Designing a minibinder against serine acetyltransferase

The target was a bacterial serine acetyltransferase.

Target sequence: MEKLKQIYYRARYHGPFQDWKVNKGNFKGRIVLFLFRIASFVRKNPVLTVLFIWYLALYRIIIEWIFNIEINWHVRAGKSLKLNHGHGSVIEASTVFGNNCTIRHLTTISNKLLPDGTYSLSPRIGNNVDIGVNAIILGDIEIGDNAIIGAGAVVTKSVPPNCVMVGNPARLLKKVYSQHSIN

Starting binder sequence: MSEWIKEKLKEIAEEIKKRLKEKGKNPEKAEEAFEELVKEFNDQDLWFIYTNLLEDPEFFIKEFLKDQ

Computed backbone of the complex, before any changes:
Amino acid sequence: MEKLKQIYYRARYHGPFQDWKVNKGNFKGRIVLFLFRIASFVRKNPVLTVLFIWYLALYRIIIEWIFNIEINWHVRAGKSLKLNHGHGSVIEASTVFGNNCTIRHLTTISNKLLPDGTYSLSPRIGNNVDIGVNAIILGDIEIGDNAIIGAGAVVTKSVPPNCVMVGNPARLLKKVYSQHSIN
Amino acid sequence: MSEWIKEKLKEIAEEIKKRLKEKGKNPEKAEEAFEELVKEFNDQDLWFIYTNLLEDPEFFIKEFLKDQ
């Protein structure tokens, strides 16, 4: 069964440039995602991890300290991840993105400390989700396809597909149908 | 595991069965493969598989069901 996971992840790897087109005009974002895709690929294989250990160390220095963007290399991200700016964002390792998602700056997507002292998993985010500036999305929750998370929203509960969520705590503003994220 | 994920995986399985029938192949292979996926993968992996498989069902047929 680990064999099936390995085959799936390797076969779905679309190369380090899979996010390049959607990040036209954002060279920093292109570089960040290029480095992220390589680091993510390297970390899936123990042999490559050892061989490229200096790359992984430089990845953390460059991305976290120089570009001020924390995208953990264990993050599962579908193709065409778009960064609008991206600085000050923190994306925890167990986060999952579908395809064609947009992340903006100052956004936190992370686990949550549970009453028993352990940490939850991080959010699972569907396809075509548009996440606004300074959004906070926490906990073992699901964000449905085509959802729009408004700027400054604090989301701690699952979001159905095609919903626009705003506020702290986040509440439904309206529903949308079959719309692409706005770039 | 979320019931939403299970229902979405059923939708993918039906699309894969449809495409296998169009190719004259056994649709039961799709159901068996999806049952193994649900059984063996955690929610994060299943969510990732779901979001990518809906975009490219032919890839799943090619890579997971070849020769089976």

The structures and outcomes described here are all model-based predictions, and none was tested experimentally.

In the first trial, the binder acquired F48→M in helix 3, and the complex was predicted to be about as stable as before. Neither version could be placed reliably on the target, so contacts offered no explanation. The starting design remained the reference, the best design so far, on which each new substitution was made and judged.

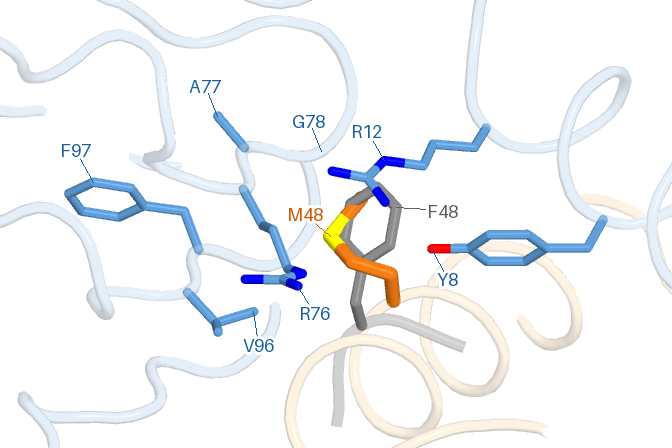
F48→M, with the old side chain gray, the new one orange and target residues, including Y8, R12 and V96, blue. Throughout, dashed lines are the polar contacts of just the one model drawn; a bond that most other predictions lack is treated as absent in the text.

The E55→I variant, also altered in helix 3, was predicted to bind less strongly. It exchanged a charged side chain for a branched hydrophobic one, but with both binding modes uncertain, the cause of the loss was unclear.

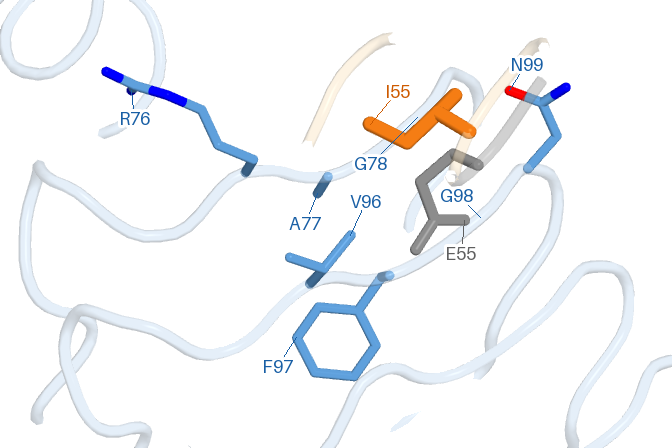
E55→I near target R76, V96 and N99, with the old binder laid onto the new pose.

D45→Q in helix 3 had essentially no effect on predicted binding. The amide removed a negative charge while keeping the position polar, and the binder's placement stayed unresolved.

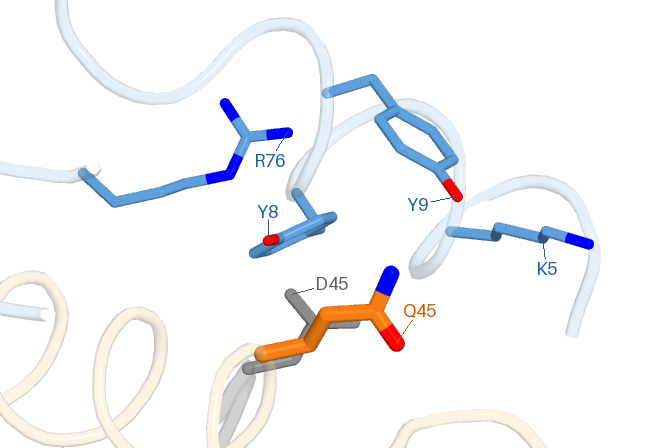
D45→Q with target K5, Y8, Y9 and R76.

With Q44→K in helix 3, the complex was expected to be less stable. A positive charge replaced a neutral amide, although no dependable structure showed what either side chain touched.

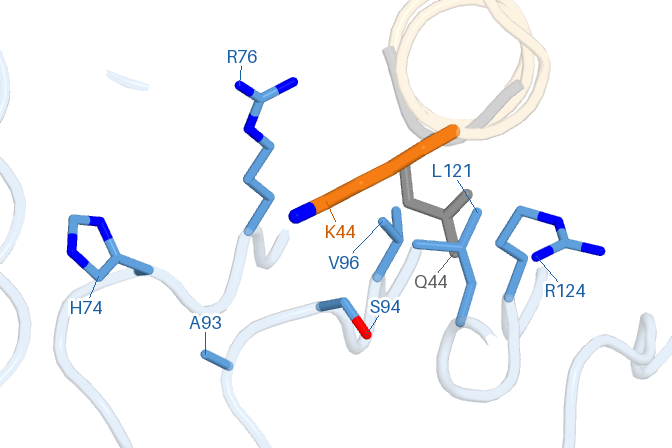
Q44→K with target R76, S94, V96 and R124.

The D45→L variant was computed to bind less strongly, again without a reliable placement. Since glutamine had been tolerated here, this helix 3 position may have preferred a polar side chain to a hydrophobic one.

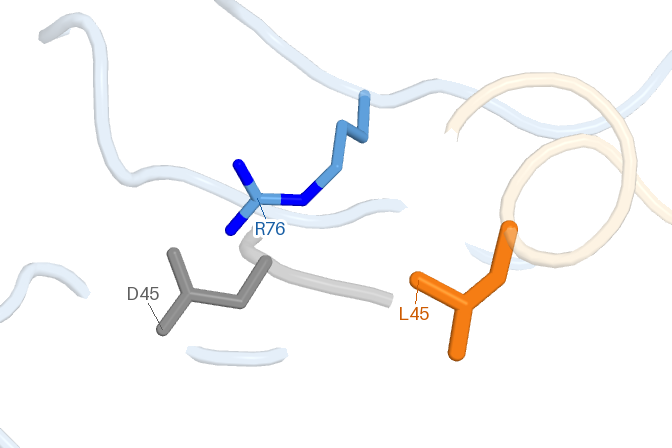
D45→L near target R76, with the old binder laid onto the new pose.

L37→M in helix 2 improved predicted binding. The binder now took up a well-defined position, with M37 resting against L4 on a target helix. Methionine is unbranched and more flexible than leucine, which may have let it fit this hydrophobic neighbour more easily. The variant became the reference.

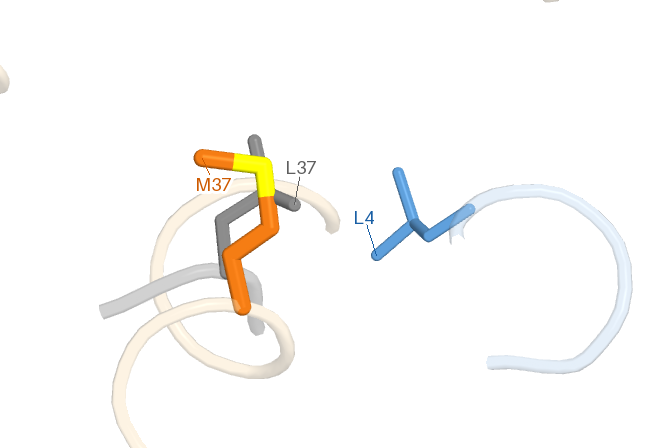
L37→M beside target L4.

When the binder acquired F48→R in helix 3, the modelled complex was far less stable. In the reference, F48 lay among target Y8, A11 and R12 on a helix and R76, A77, G78 and V96 in loops. With arginine, the binder had no clear placement. A positive charge was probably ill suited to an enclosed site bordered by target arginines, whereas the methionine tolerated earlier was nonpolar.

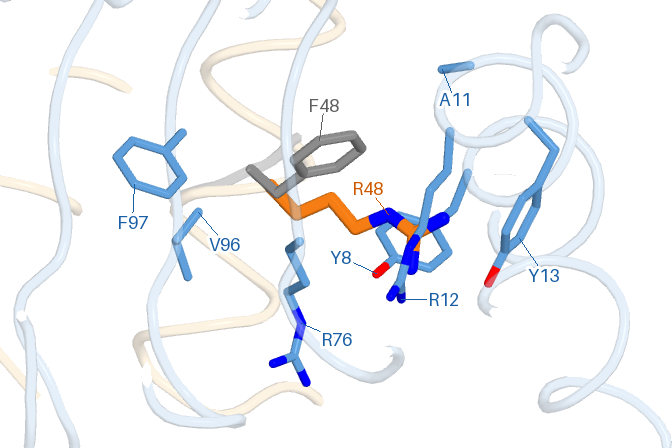
F48→R near target Y8, R12, R76 and V96, with the variant laid onto the earlier design's pose.

The M37→F variant in helix 2 was expected to bind less strongly. Methionine's contact with target L4 gave way to an uncertain binding mode. Both leucine and phenylalanine had now fared worse than methionine, suggesting that a slender, flexible shape mattered beyond hydrophobicity alone.

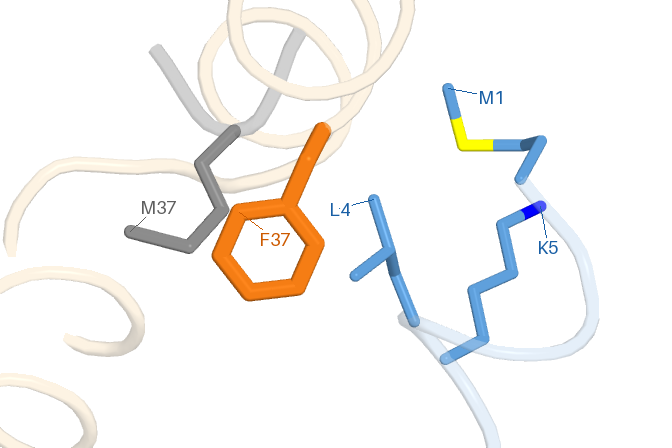
M37→F with target M1, L4 and K5.

K66→D, in the loop near the binder's C terminus, weakened predicted binding. K66 sat close to the positive charge of target R10, so reversing its charge might have been expected to help. Instead the variant could not be positioned reliably, a result that this local repulsion did not explain.

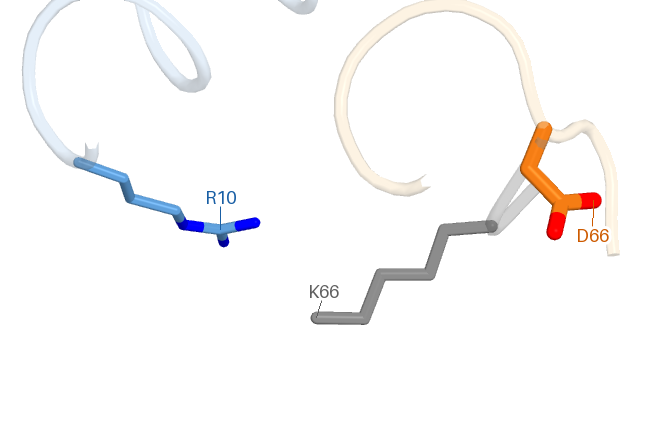
K66→D near target R10, with the variant laid onto the earlier design's pose.

With Y50→N in helix 3, the complex was computed to be less stable. Y50 only grazed target D145, yet the asparagine variant had no settled placement. So slight a contact hardly accounted for the loss; the ring may have supported the binder's own fold.

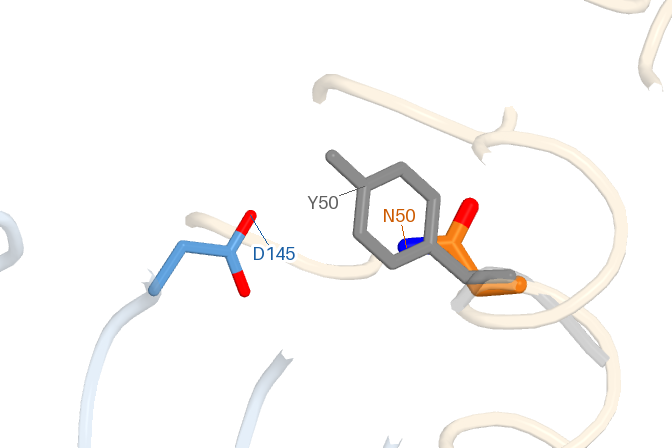
Y50→N beside target D145.

The W4→S variant in helix 1 was predicted to bind more strongly. Tryptophan had lain against target E142, G144 and P160. Serine instead formed a hydrogen bond to target E142, and the neighbouring binder residue I5 gained a contact with target R124. A small hydroxyl-bearing side chain plausibly suited the carboxylate better and let the helix settle closer. This variant, carrying S4 and M37, became the reference.

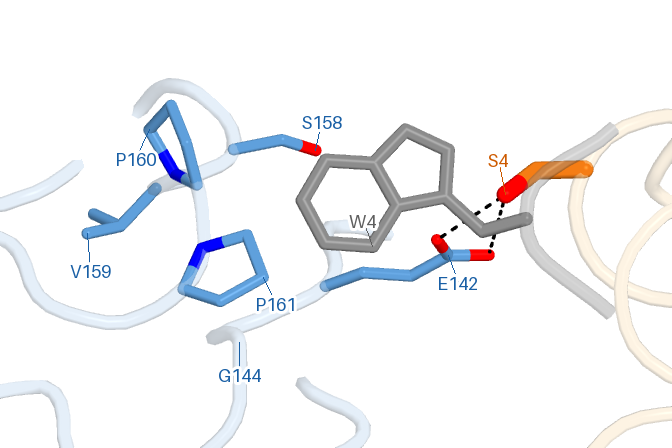
W4→S with target E142, G144 and P160.

W47→Y in helix 3 greatly weakened modelled binding. The tryptophan had covered target V96, R124, I125, G126 and E142 and made a hydrogen bond to the backbone of I125, whereas the tyrosine variant lacked a dependable position. Tyrosine probably could not reproduce the indole's combination of a broad surface and a well-placed hydrogen bond donor.

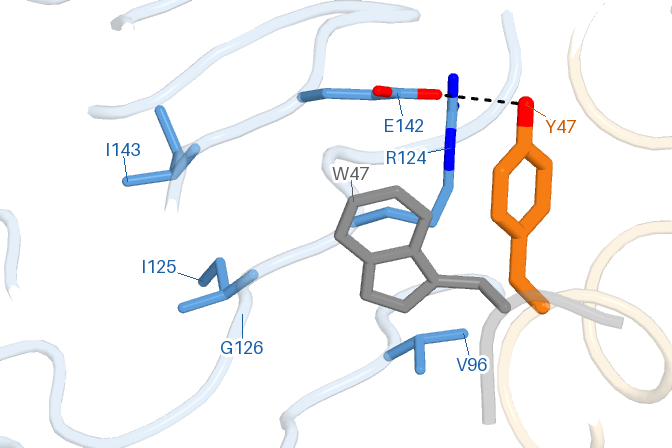
W47→Y with target V96, R124, I125 and E142.

Once the binder carried F48→W in helix 3, the complex was predicted to be far less stable. Phenylalanine had fitted between the target helix bearing Y8 and the loops bearing R76 and V96, but no convincing arrangement emerged with tryptophan. Taken with the methionine and arginine trials, this suggested a site that accepted nonpolar side chains only up to a certain size.

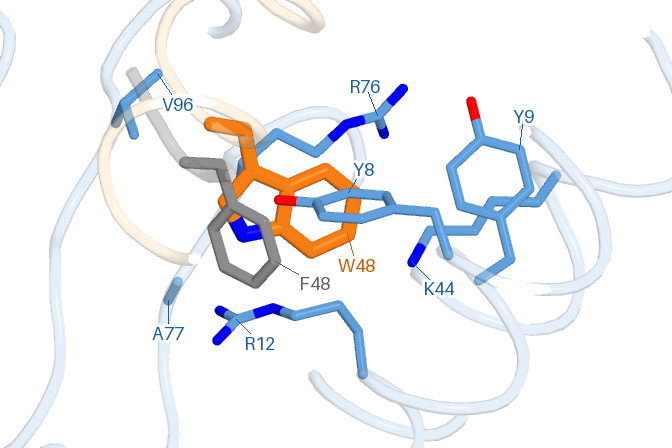
F48→W with target Y8, R12, R76 and V96.

The N52→Q variant in helix 3 was computed to bind far more strongly. Asparagine had only brushed target A11 and N99, while glutamine formed a hydrogen bond to N99. Its extra methylene group apparently brought the same amide chemistry within reach. Elsewhere, binder L54 and P57 gained contacts with target I182, while binder Q44 and E63 lost their packing against target S94 and R10, respectively. The benefit may therefore have included a wider adjustment of the interface. The variant became the reference, retaining S4 and M37.

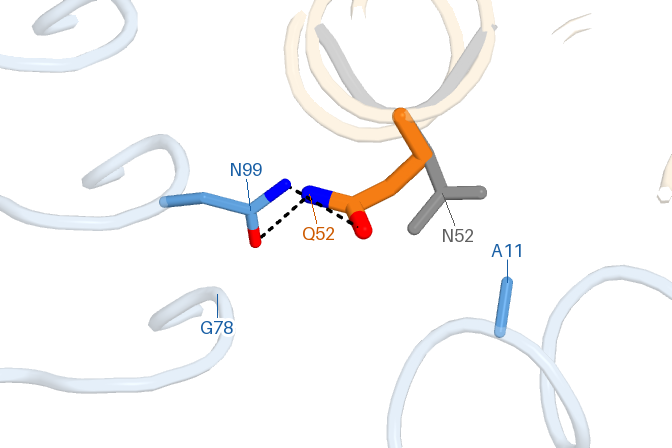
N52→Q with target A11, G78 and N99.

W47→Y, repeated in this new reference, weakened predicted binding. This time the binder remained well placed. Tyrosine still lay against target V96, R124 and E142 and made a hydrogen bond to E142, but it lost the packing with I125 and G126 and the bond to the I125 backbone. Binder Q44 shifted as well, trading a bond to the target backbone at S94 for bonds at H74 and A93, and packing against S94 instead of L121. Binder I5 lost touch with target R124. The new bonds apparently did not make up for the indole's fit.

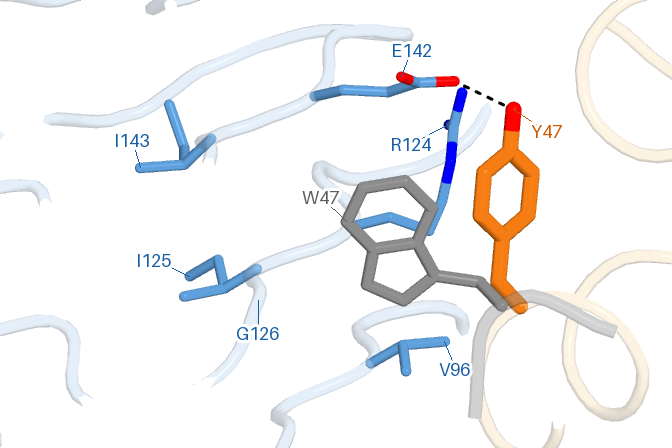
W47→Y with target R124, I125, G126 and E142.

With Q44→E in helix 3, the complex was expected to be less stable. Glutamine had formed hydrogen bonds to target R124 and to the backbone of target S94 and S122. Glutamate lay against target R76, S94, V96 and L121 but kept none of these bonds and formed no salt bridge, despite the nearby arginines. Binder I5, W47 and P57 also lost contact with target R124, G126 and I182, respectively. As lysine had also fared worse, the site probably favored a neutral amide able to both donate and accept hydrogen bonds.

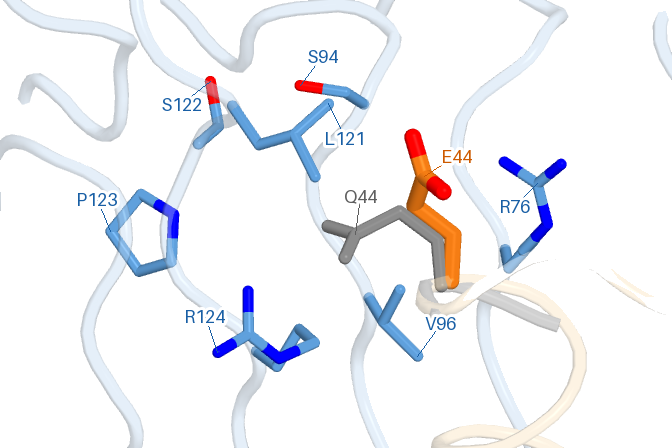
Q44→E with target R76, S94, S122 and R124.

The L54→K variant in helix 3 was predicted to bind about as strongly as the reference. Leucine's hydrophobic contact with target I182 was replaced by a salt bridge to target D145. Binder F60 gained a contact with target A11, while binder P57 lost its contact with target I182. The gains and losses seemed to balance, and the substitution was not carried forward.

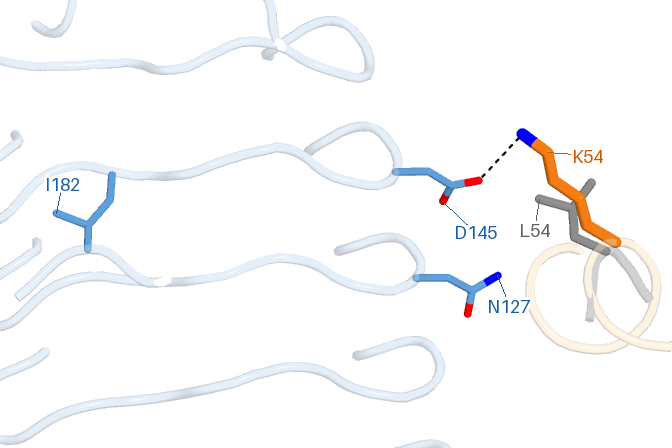
L54→K with target N127, D145 and I182.

The best design overall combined W4→S, L37→M and N52→Q. It had a well-defined modelled interface and was predicted to bind far better than the starting design.

Final binder sequence: MSESIKEKLKEIAEEIKKRLKEKGKNPEKAEEAFEEMVKEFNDQDLWFIYTQLLEDPEFFIKEFLKDQ

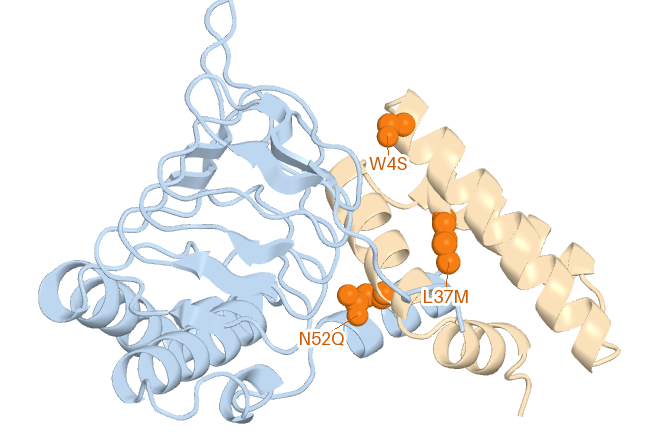
The whole final complex, with the target pale blue, the binder pale orange and the side chains changed by W4→S, L37→M and N52→Q as orange spheres.

The predictions favored an interface carried by binder helix 3. They called for tryptophan at position 47 to cover target R124 through G126 and bond to the backbone, and phenylalanine at 48 to fill the site between target Y8 and V96, with methionine tolerated in the starting design. Glutamine was preferred at 44, facing the target backbone at S94 and S122, and at 52, reaching target N99. Position 45 appeared to need a polar residue, and in the final model its aspartate made a hydrogen bond to target Y8 and a salt bridge to target R76.

Around this core, the models favored a flexible methionine at binder position 37 against target L4 and a small polar serine at 4 beside target E142, while position 54 accepted leucine or lysine. They disfavored either charge at 44, leucine at 45, tyrosine at 47, arginine or tryptophan at 48, and phenylalanine at 37. They also favored keeping binder Y50, E55 and K66 over the replacements tried, for reasons the contacts did not reveal.